# Editing a nanobody against PqqD

The target is coenzyme PQQ synthesis protein D (PqqD) from Eubacteriales.

Target sequence: MDKFARQIIYSNNNVNKFFLSPYIDIEIGDDGIIVERSDDGKFIMLGNHDTSSMLRILRDLREGVTFDELKKKVEIELNEEDALTWIRALYQKGIIE

Starting nanobody, numbered sequentially along the chain: QVQLQESGGGLVQAGGSLRLSCAASGRTFSINAMGWFRQAPGKEREFVTAIRRSDGSTNYADSVKGRFTISRDNAKNTAYLQMNSLKPEDTAVYYCAGSLFVSTSGDFDPDYWGQGTQVTVSS

In silico complex, binder last:
């Protein structure tokens, strides 16, 4: 079982929520939200998503959300399959944990 | 959902040229880099080239530098691969790919894949 699948199980059983990584700083750039990891200096750009909606989702992630909550929030902006792809990418890139 | 559709593949003589297109549909505003991989029979899929949405910067595999050119049309959400001076070893299925995120390291790590288009270069 990969790490992402394990994290989903833990989140849905109220063991853990998904959180924005504590090493992540967020700023608004010319092409959207810029995410910087303070622990390794890399920049990850979120692209030209609807900035206000994505910032609200990132704010909710600071306080923690279950996978089901996160999926529902992202699905408002994307469809179901694209939402899963987006969340998995955030996890794999270390933006959420 | 986001979908990527390749076109422009086919049979061409060595030394010839082909232009591949990759049209992105769906919520394409989430695609921040597009590019191409290829896979020859019995080999692992390999990176060919990528282009960033924000600044148009490009990266090429050494094996195609100087012969292949990637470009894109943001209004059409389409990437193009111009392949010149084709060689038999360029024969492969070419896959368009797209990533949600761009890193400062320049790595291309796709989240979406097309179905592939066959390019065959005869000697």
């Amino acid at each position: 079982m990969d790490k992402f699948a394990r994290q989903i199980i833990y989140s849905n059983n109220n063991v853990n929520k998904f959180f924005l990584s504590p090493y992540i700083d967020i700023e608004i750039g010319d092409d959207g939200i810029i995410v910087e990891r303070s622990d390794d200096g890399k920049f990850i750009m979120l692209g030209n998503h609807d900035t206000s909606s994505m910032l609200r989702i990132l704010r909710d992630l600071r306080e923690g959300v279950t996978f089901d909550e996160l999926k529902k929030k992202v699905e408002i902006e994307l469809n179901e399959e694209d939402a899963l792809t987006w969340i998995r990418a955030l996890y794999q890139k270390g933006i959420i944990e | 959902q986001v979908q990527l559709q390749e076109s422009g593949g086919g049979l061409v003589q060595a030394g010839g040229s082909l232009r591949l297109s990759c049209a992105a549909s769906g919520r394409t505003f989430s695609i921040n880099a597009m590019g191409w991989f290829r896979q020859a029979p019995g080999k692992e899929r390999e990176f060919v080239t990528a282009i960033r949405r924000s600044d148009g910067s490009t990266n090429y595999a050494d094996s195609v530098k100087g012969r292949f050119t990637i470009s894109r049309d943001n209004a059409k959400n389409t990437a193009y691969l111009q392949m010149n001076s084709l060689k038999p070893e360029d024969t492969a299925v070419y896959y368009c790919a797209g990533s949600l995120f761009v890193s400062t390291s320049g790595d291309f790590d796709p989240d979406y894949w097309g179905q592939g288009t066959q390019v065959t270069v005869s000697s």

Every structure and effect on binding here is computed, not measured.

## Step 1

Q: Would the nanobody edits phenylalanine 29 to leucine and phenylalanine 101 to leucine together mature predicted affinity?

A: No, it stays about flat, and the starting design remains the current lead. Phe29, in CDR1, rests against the target's His49. Phe101, in CDR3, lies among the target's Ile44, Leu46, Ala89, Leu90 and Lys93. Leucine keeps both positions hydrophobic, but the variant's pose is too uncertain to interpret.

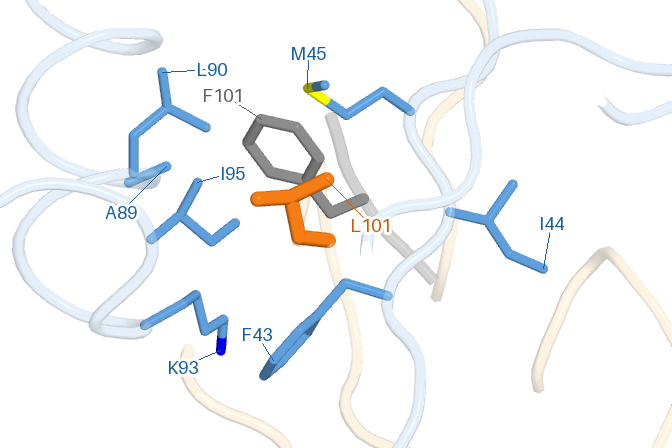
Phenylalanine 101 to leucine near the target's Ile44, Leu90 and Lys93, with old side chains gray, new ones orange and target residues blue. These views use one predicted model apiece and draw its polar contacts as dashes; some don't hold up in repeat predictions, and the text doesn't count them.

## Step 2

Q: Does phenylalanine 101 to tyrosine give the target a stronger predicted partner?

A: No, a weaker one, so it is dropped. No reliable pose emerges, but the added hydroxyl may suit this largely nonpolar patch poorly.

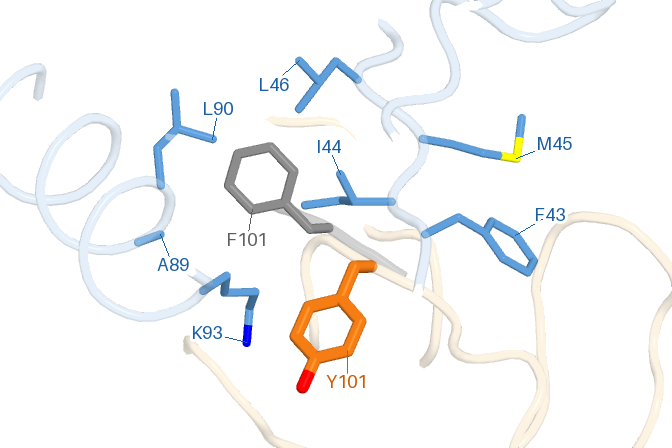
Phenylalanine 101 to tyrosine, near the target's Ile44, Leu46 and Leu90.

## Step 3

Q: Does phenylalanine 101 to valine leave modelled binding unchanged?

A: No, it goes down, and Phe101 stays. The pose is again uncertain. Valine is hydrophobic but perhaps too short to span the patch.

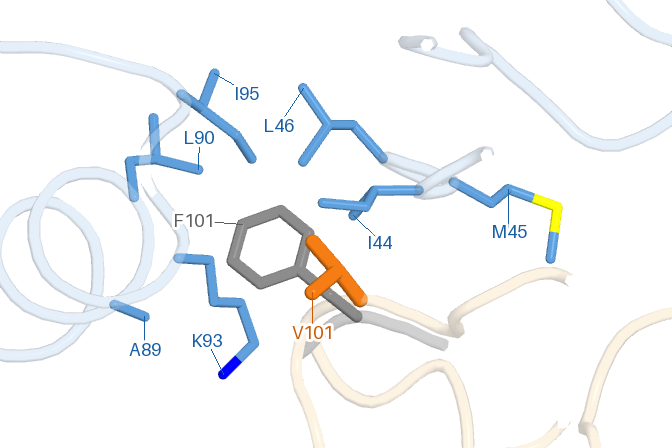
Phenylalanine 101 to valine, near the target's Leu46, Ala89 and Leu90.

## Step 4

Q: Would arginine 27 to tyrosine count as affinity-maturing in the prediction?

A: No, affinity stays about flat, and Arg27 is kept. Both CDR1 side chains hydrogen-bond to the target's Glu77 backbone and touch its Leu78, which may explain the tie. Tyrosine also leans against Glu77.

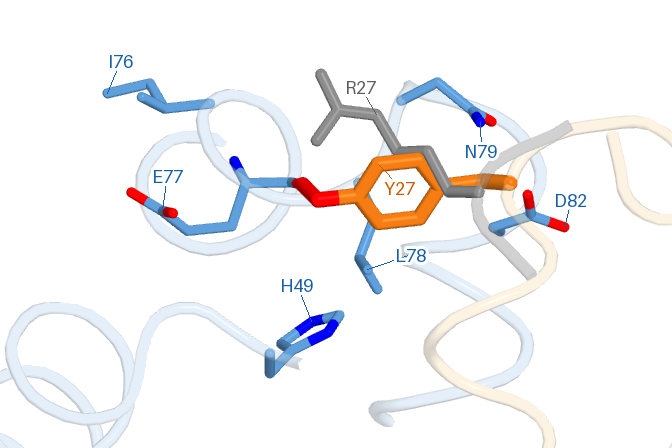
Arginine 27 to tyrosine, beside the target's Glu77 and Leu78.

## Step 5

Q: Does asparagine 32 to tyrosine make a stronger predicted partner than the current lead?

A: No, a weaker one, and it is discarded. Asn32, in CDR1, only grazes the target's Leu46 and Gly47. A large ring may not fit there, though the variant cannot be placed reliably.

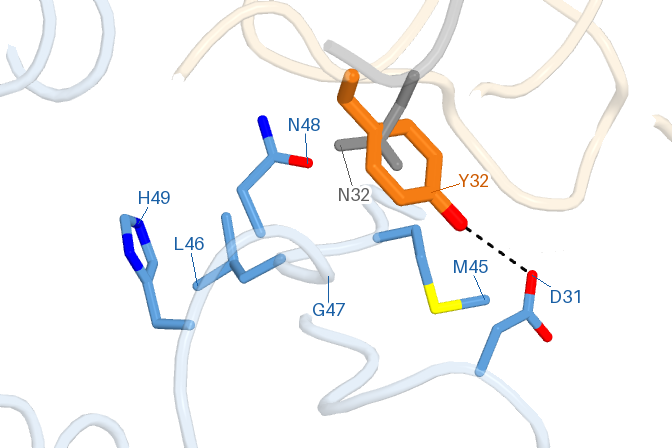
Asparagine 32 to tyrosine, near the target's Leu46 and Gly47.

## Step 6

Q: Does tyrosine 112 to histidine leave computed binding unchanged?

A: No, it falls, so Tyr112 stays. This CDR3 tyrosine hydrogen-bonds to the target's Asp82 and lies against Asp82 and Thr85. The shorter histidine may miss that bond, but its pose is unresolved.

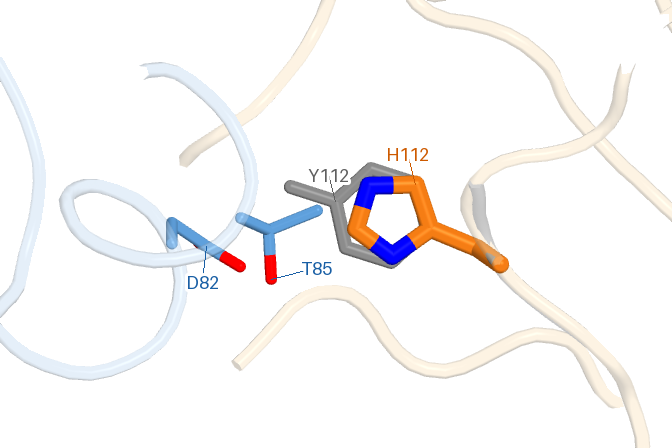
Tyrosine 112 to histidine, laid onto the earlier design's pose, by the target's Asp82 and Thr85.

## Step 7

Q: Would aspartate 111 to tyrosine mature predicted affinity?

A: No, it erodes it and is set aside. Asp111, in CDR3, merely brushes the target's Thr85, Ala89 and Lys93. With no dependable pose for the variant, contacts do not explain the loss.

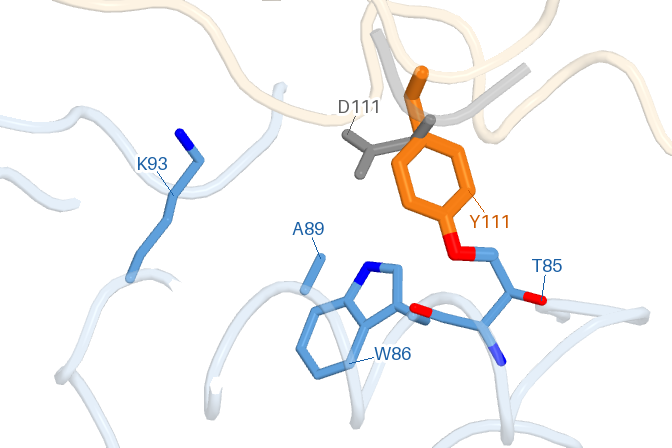
Aspartate 111 to tyrosine, near the target's Thr85, Ala89 and Lys93.

## Step 8

Q: Does leucine 100 to arginine give the target a stronger modelled partner?

A: No, a weaker one, so Leu100 remains. This CDR3 leucine sits against the target's helical Thr85 and Trp86. A long, charged side chain plausibly spoils that packing, although the new pose is doubtful.

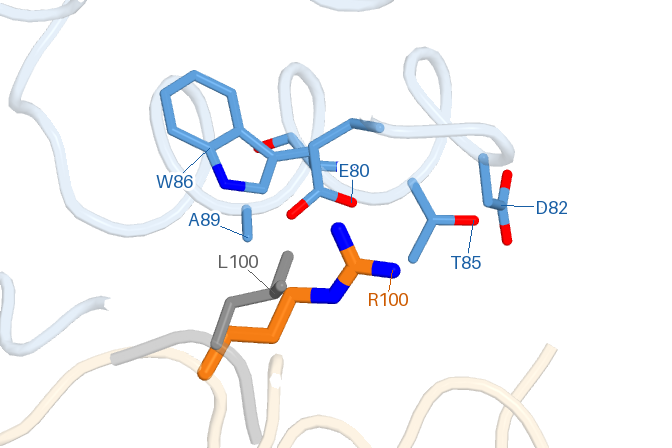
Leucine 100 to arginine, near the target's Thr85 and Trp86.

## Step 9

Q: Do threonine 104 to serine and serine 105 to aspartate leave predicted binding unchanged?

A: No, it goes up, and both CDR3 edits enter the current lead. Ser104 preserves threonine's packing against the target's Phe43 and its hydrogen bonds to that strand residue's backbone. Ser105 had no lasting contact, whereas Asp105 forms a salt bridge with the target's Lys42. The charge pair is a plausible cause, but neither edit is tested alone.

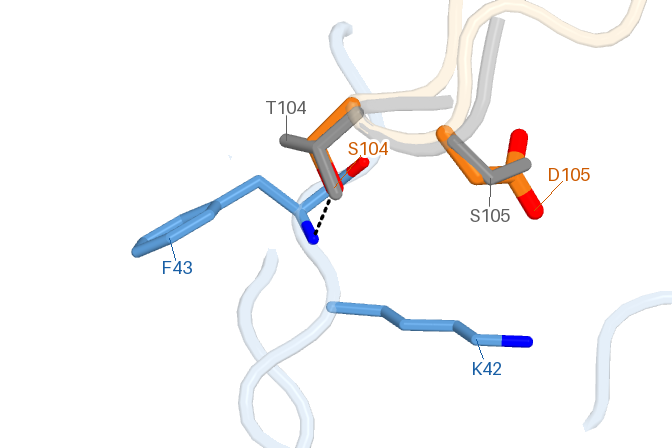
Threonine 104 to serine and serine 105 to aspartate, beside the target's Lys42 and Phe43.

## Step 10

Q: Would phenylalanine 101 to leucine, now on its own, be expected to mature affinity?

A: Yes, and it is carried forward. Leu101 keeps the target's Ile44, Leu46, Ala89, Leu90 and Lys93, giving up Trp86. CDR1 contacts shift too: Phe29 trades the target's His49 for Met54, and Arg27 trades Leu78 for a salt bridge with Glu77. Nanobody Val2 also settles against the target's Asp82.

Leucine may supply reach that valine lacks without an aromatic ring's bulk. Step 1's tie involved a second edit and a different background.

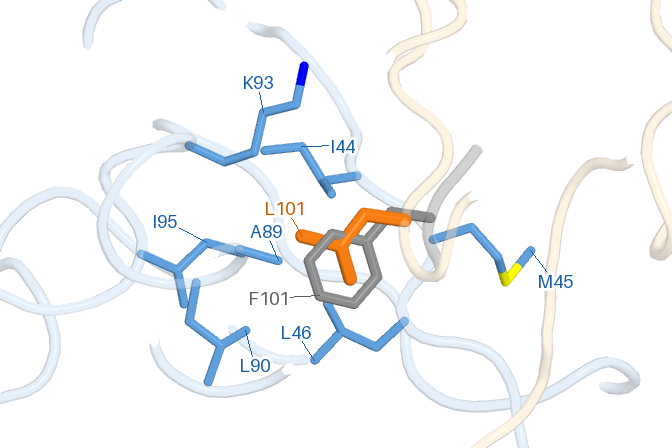
Phenylalanine 101 to leucine, among the target's Ile44, Leu46, Leu90 and Lys93.

## Step 11

Q: Do phenylalanine 29 to tyrosine and aspartate 111 to tyrosine make a stronger predicted partner?

A: No, a far weaker one, and both are dropped. Phe29 now nestles among the target's Met54, Glu77, Leu78 and Trp86, while Asp111 touches Thr85. No trustworthy pose results. Tyr111 already lost in step 7, so the hydroxyl at 29 cannot be singled out.

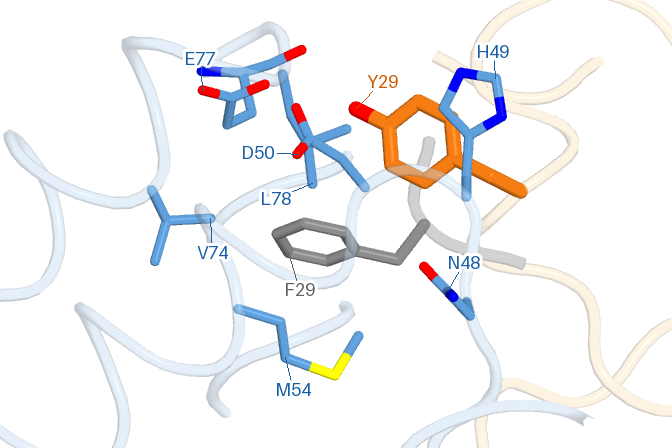
Phenylalanine 29 to tyrosine, laid onto the earlier design's pose, near the target's Met54 and Leu78.

## Step 12

Q: Does serine 99 to glutamate leave computed binding unchanged?

A: No, it rises sharply, and Glu99 joins the current lead. Ser99, in CDR3, had no persistent contact. The longer, negative glutamate forms a salt bridge with the target's Lys93, while nanobody Asp109 loses its own.

Leu101 leaves the target's Ile44 but gains a backbone hydrogen bond to Lys93. Nanobody Asn32 now touches the target's Met45 and bonds to its backbone. The gain may therefore reflect better seating of both loops.

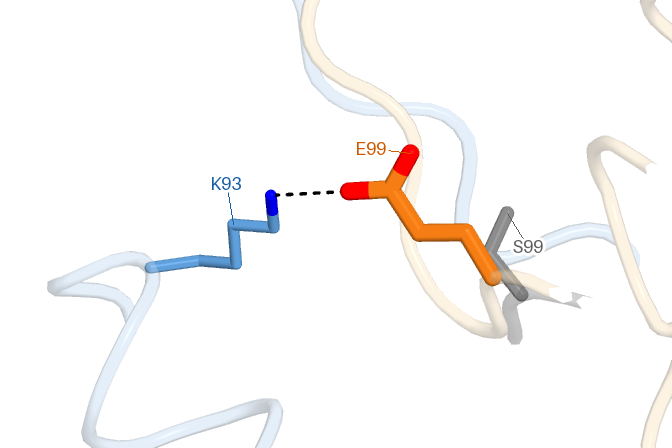
Serine 99 to glutamate, beside the target's Lys93.

## Step 13

Q: Would phenylalanine 29 to aspartate and aspartate 105 to serine mature predicted affinity?

A: No, they erode it badly, and neither is kept. Asp29 abandons the target's Met54, Glu77, Leu78 and Trp86, only skimming Gly47 and Asn48. Ser105 loses the salt bridge to the target's Lys42, and Arg27 loses its own to Glu77. A charge likely suits the hydrophobic site poorly, but either edit could contribute.

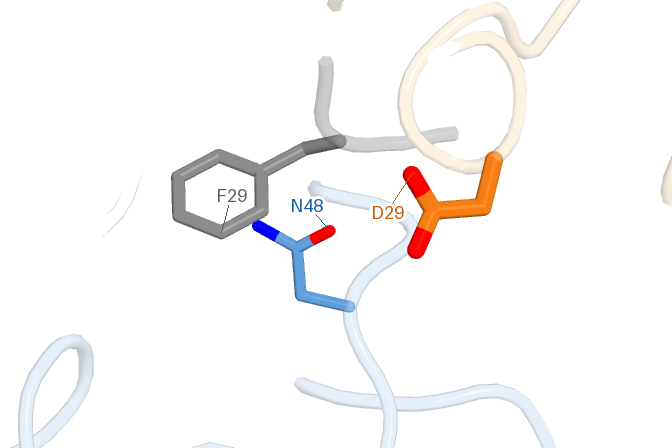
Phenylalanine 29 to aspartate, with the old binder laid onto the new pose, near the target's Asn48.

## Step 14

Q: Do asparagine 32 to leucine and aspartate 111 to tryptophan give a stronger modelled partner?

A: No, a much weaker one, so both are discarded. Asn32 hydrogen-bonds to the target's backbone at Met45 and Leu46, which a leucine side chain cannot do. Asp111 makes only glancing contact with the target's Thr85 and Ala89. The pose is uncertain, and the edits cannot be separated.

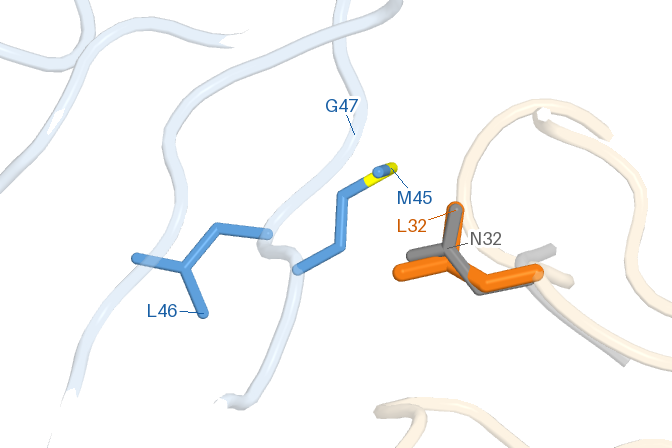
Asparagine 32 to leucine, beside the target's Met45, Leu46 and Gly47.

## Step 15

Q: Do asparagine 32 to serine and leucine 100 to arginine leave predicted binding unchanged?

A: No, it drops steeply, and the current lead stands. Serine may be too short for asparagine's hydrogen bonds, and arginine again replaces the leucine against the target's Thr85 and Trp86. No clear pose emerges, and step 8 shows that Arg100 can hurt alone.

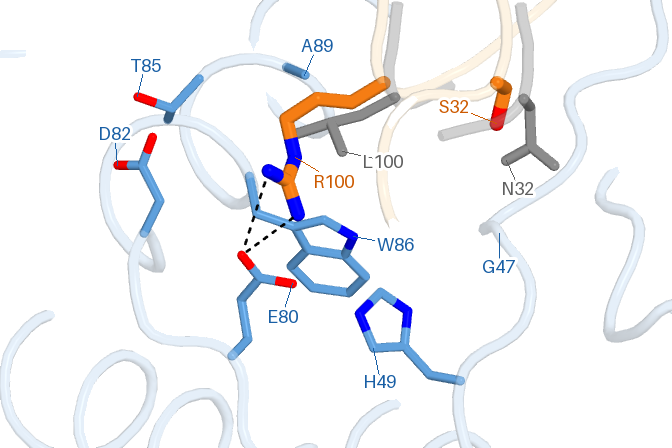
Leucine 100 to arginine and asparagine 32 to serine, near the target's Gly47, Thr85 and Trp86.

## Step 16

Q: Would serine 30 to leucine and serine 103 to lysine be expected to mature affinity?

A: No, they erode it greatly and are dropped. In CDR1, Leu30 exchanges serine's hydrogen bond to the target's Asn48 backbone for packing against Leu78 and Asp82. In CDR3, Lys103 turns light contact into packing against the target's Ile44 and Lys93, bringing like charges together. Arg27 also loses its salt bridge. These costs apparently outweigh the added packing.

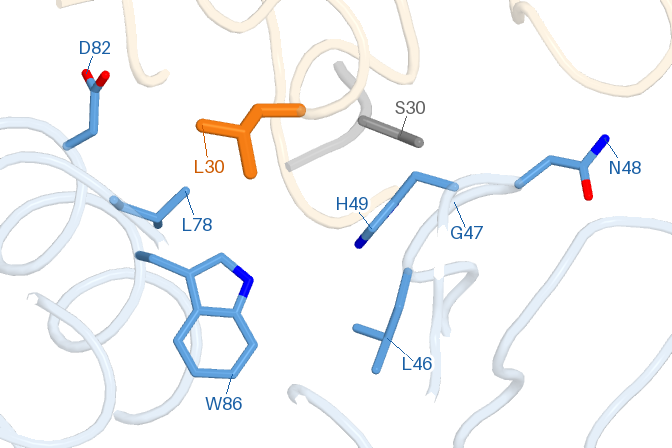
Serine 30 to leucine, near the target's Asn48, Leu78 and Asp82.

## Step 17

Q: Do asparagine 32 to tyrosine and glutamate 99 to phenylalanine make a stronger computed partner?

A: No, a far weaker one, and neither stays. The pose is unreliable, but phenylalanine cannot form a salt bridge with the target's Lys93, and tyrosine removes the amide that bonded to the target's strand.

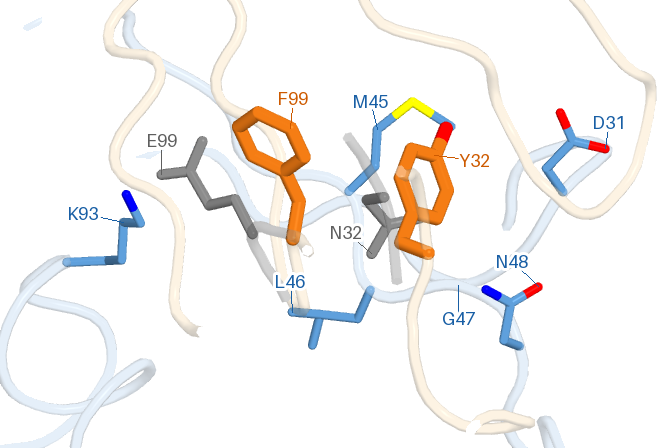
Asparagine 32 to tyrosine and glutamate 99 to phenylalanine, near the target's Met45, Leu46 and Lys93.

## Step 18

Q: Does arginine 27 to asparagine leave predicted binding unchanged?

A: No, it goes down, so Arg27 remains. Short, neutral Asn27 loses the salt bridge, hydrogen bond and packing with the target's Glu77, scarcely reaching Leu78. Nanobody Thr28 picks up a bond to the Glu77 backbone, apparently not enough. Since tyrosine tied earlier, reach may matter as well as charge.

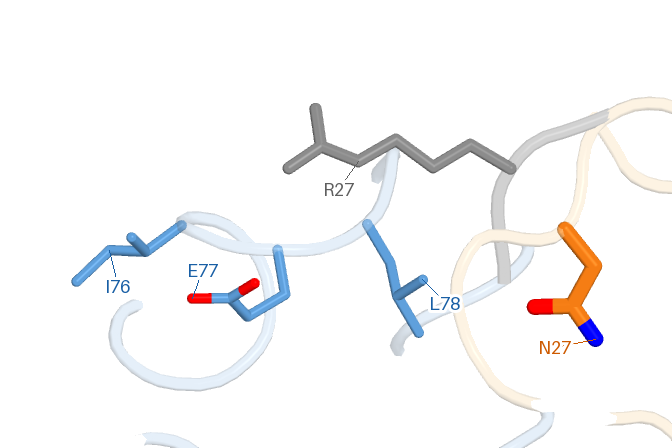
Arginine 27 to asparagine, near the target's Glu77 and Leu78.

## Step 19

Q: Would arginine 53 to isoleucine and serine 54 to phenylalanine mature predicted affinity?

A: Yes, and both CDR2 edits are kept. Ile53 gives up arginine's hydrogen bond to the target's Asp31 backbone and finds no stable contact. Phe54 retains serine's contact with Asp31 and also reaches the target's Met45, a good nonpolar partner for a ring. Nanobody Phe29 gains packing against the target's Asp50 and Ile57, plus a backbone hydrogen bond to His49. Neither edit can be credited alone.

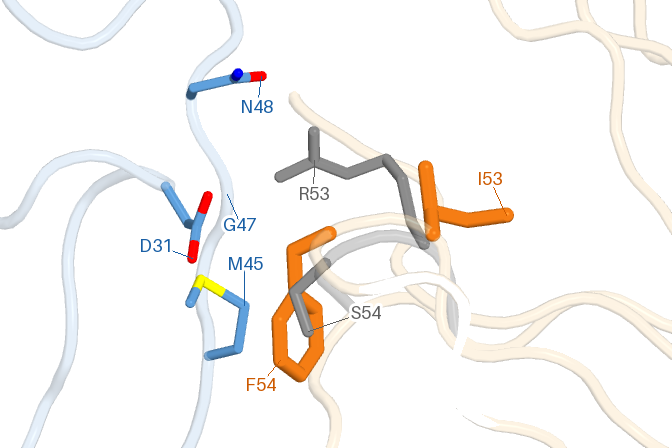
Arginine 53 to isoleucine and serine 54 to phenylalanine, near the target's Asp31 and Met45.

## The resulting design

The best design carries Ile53, Phe54, Glu99, Leu101, Ser104 and Asp105. It is predicted to bind far better than the start, with a confidently modelled interface.

Its sequence: QVQLQESGGGLVQAGGSLRLSCAASGRTFSINAMGWFRQAPGKEREFVTAIRIFDGSTNYADSVKGRFTISRDNAKNTAYLQMNSLKPEDTAVYYCAGELLVSSDGDFDPDYWGQGTQVTVSS

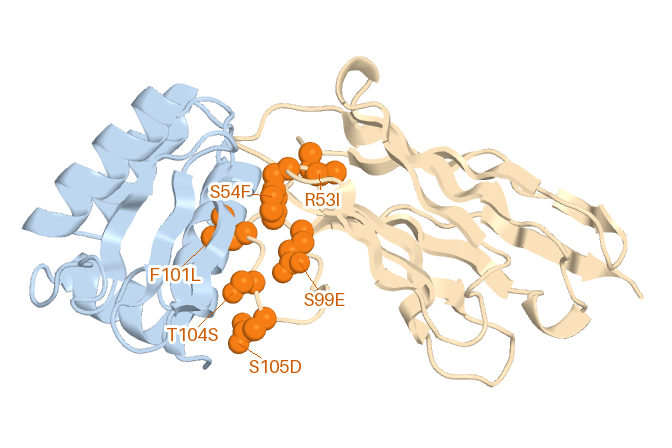
The whole final complex, target pale blue and nanobody pale orange, with side chains that differ from the start as orange spheres.

## What this target wants

The predictions favor hydrophobic side chains of fitting size: Leu100 against the target's Thr85 and Trp86, Leu101 against its Leu46, Ala89 and Leu90, and Phe29 among its Met54, Ile57, Leu78 and Trp86. Phe54 over the target's Met45 may help too.

They also favor complementary charges, with Glu99 facing the target's Lys93, Asp105 its Lys42, and Arg27 its Asp50 and Glu77. Asn32, Val102 and Ser104 hydrogen-bond along the backbone of the target's strand, Ser30 to the following loop, and Tyr112 to its Asp82.

They disfavor arginine at nanobody position 100, valine or tyrosine at 101, asparagine at 27, tyrosine at 32 or 111, and histidine at 112. On evidence from paired edits only, they also argue against charge at 29, lysine at 103, and giving up the polar side chains at 30, 32 and 99.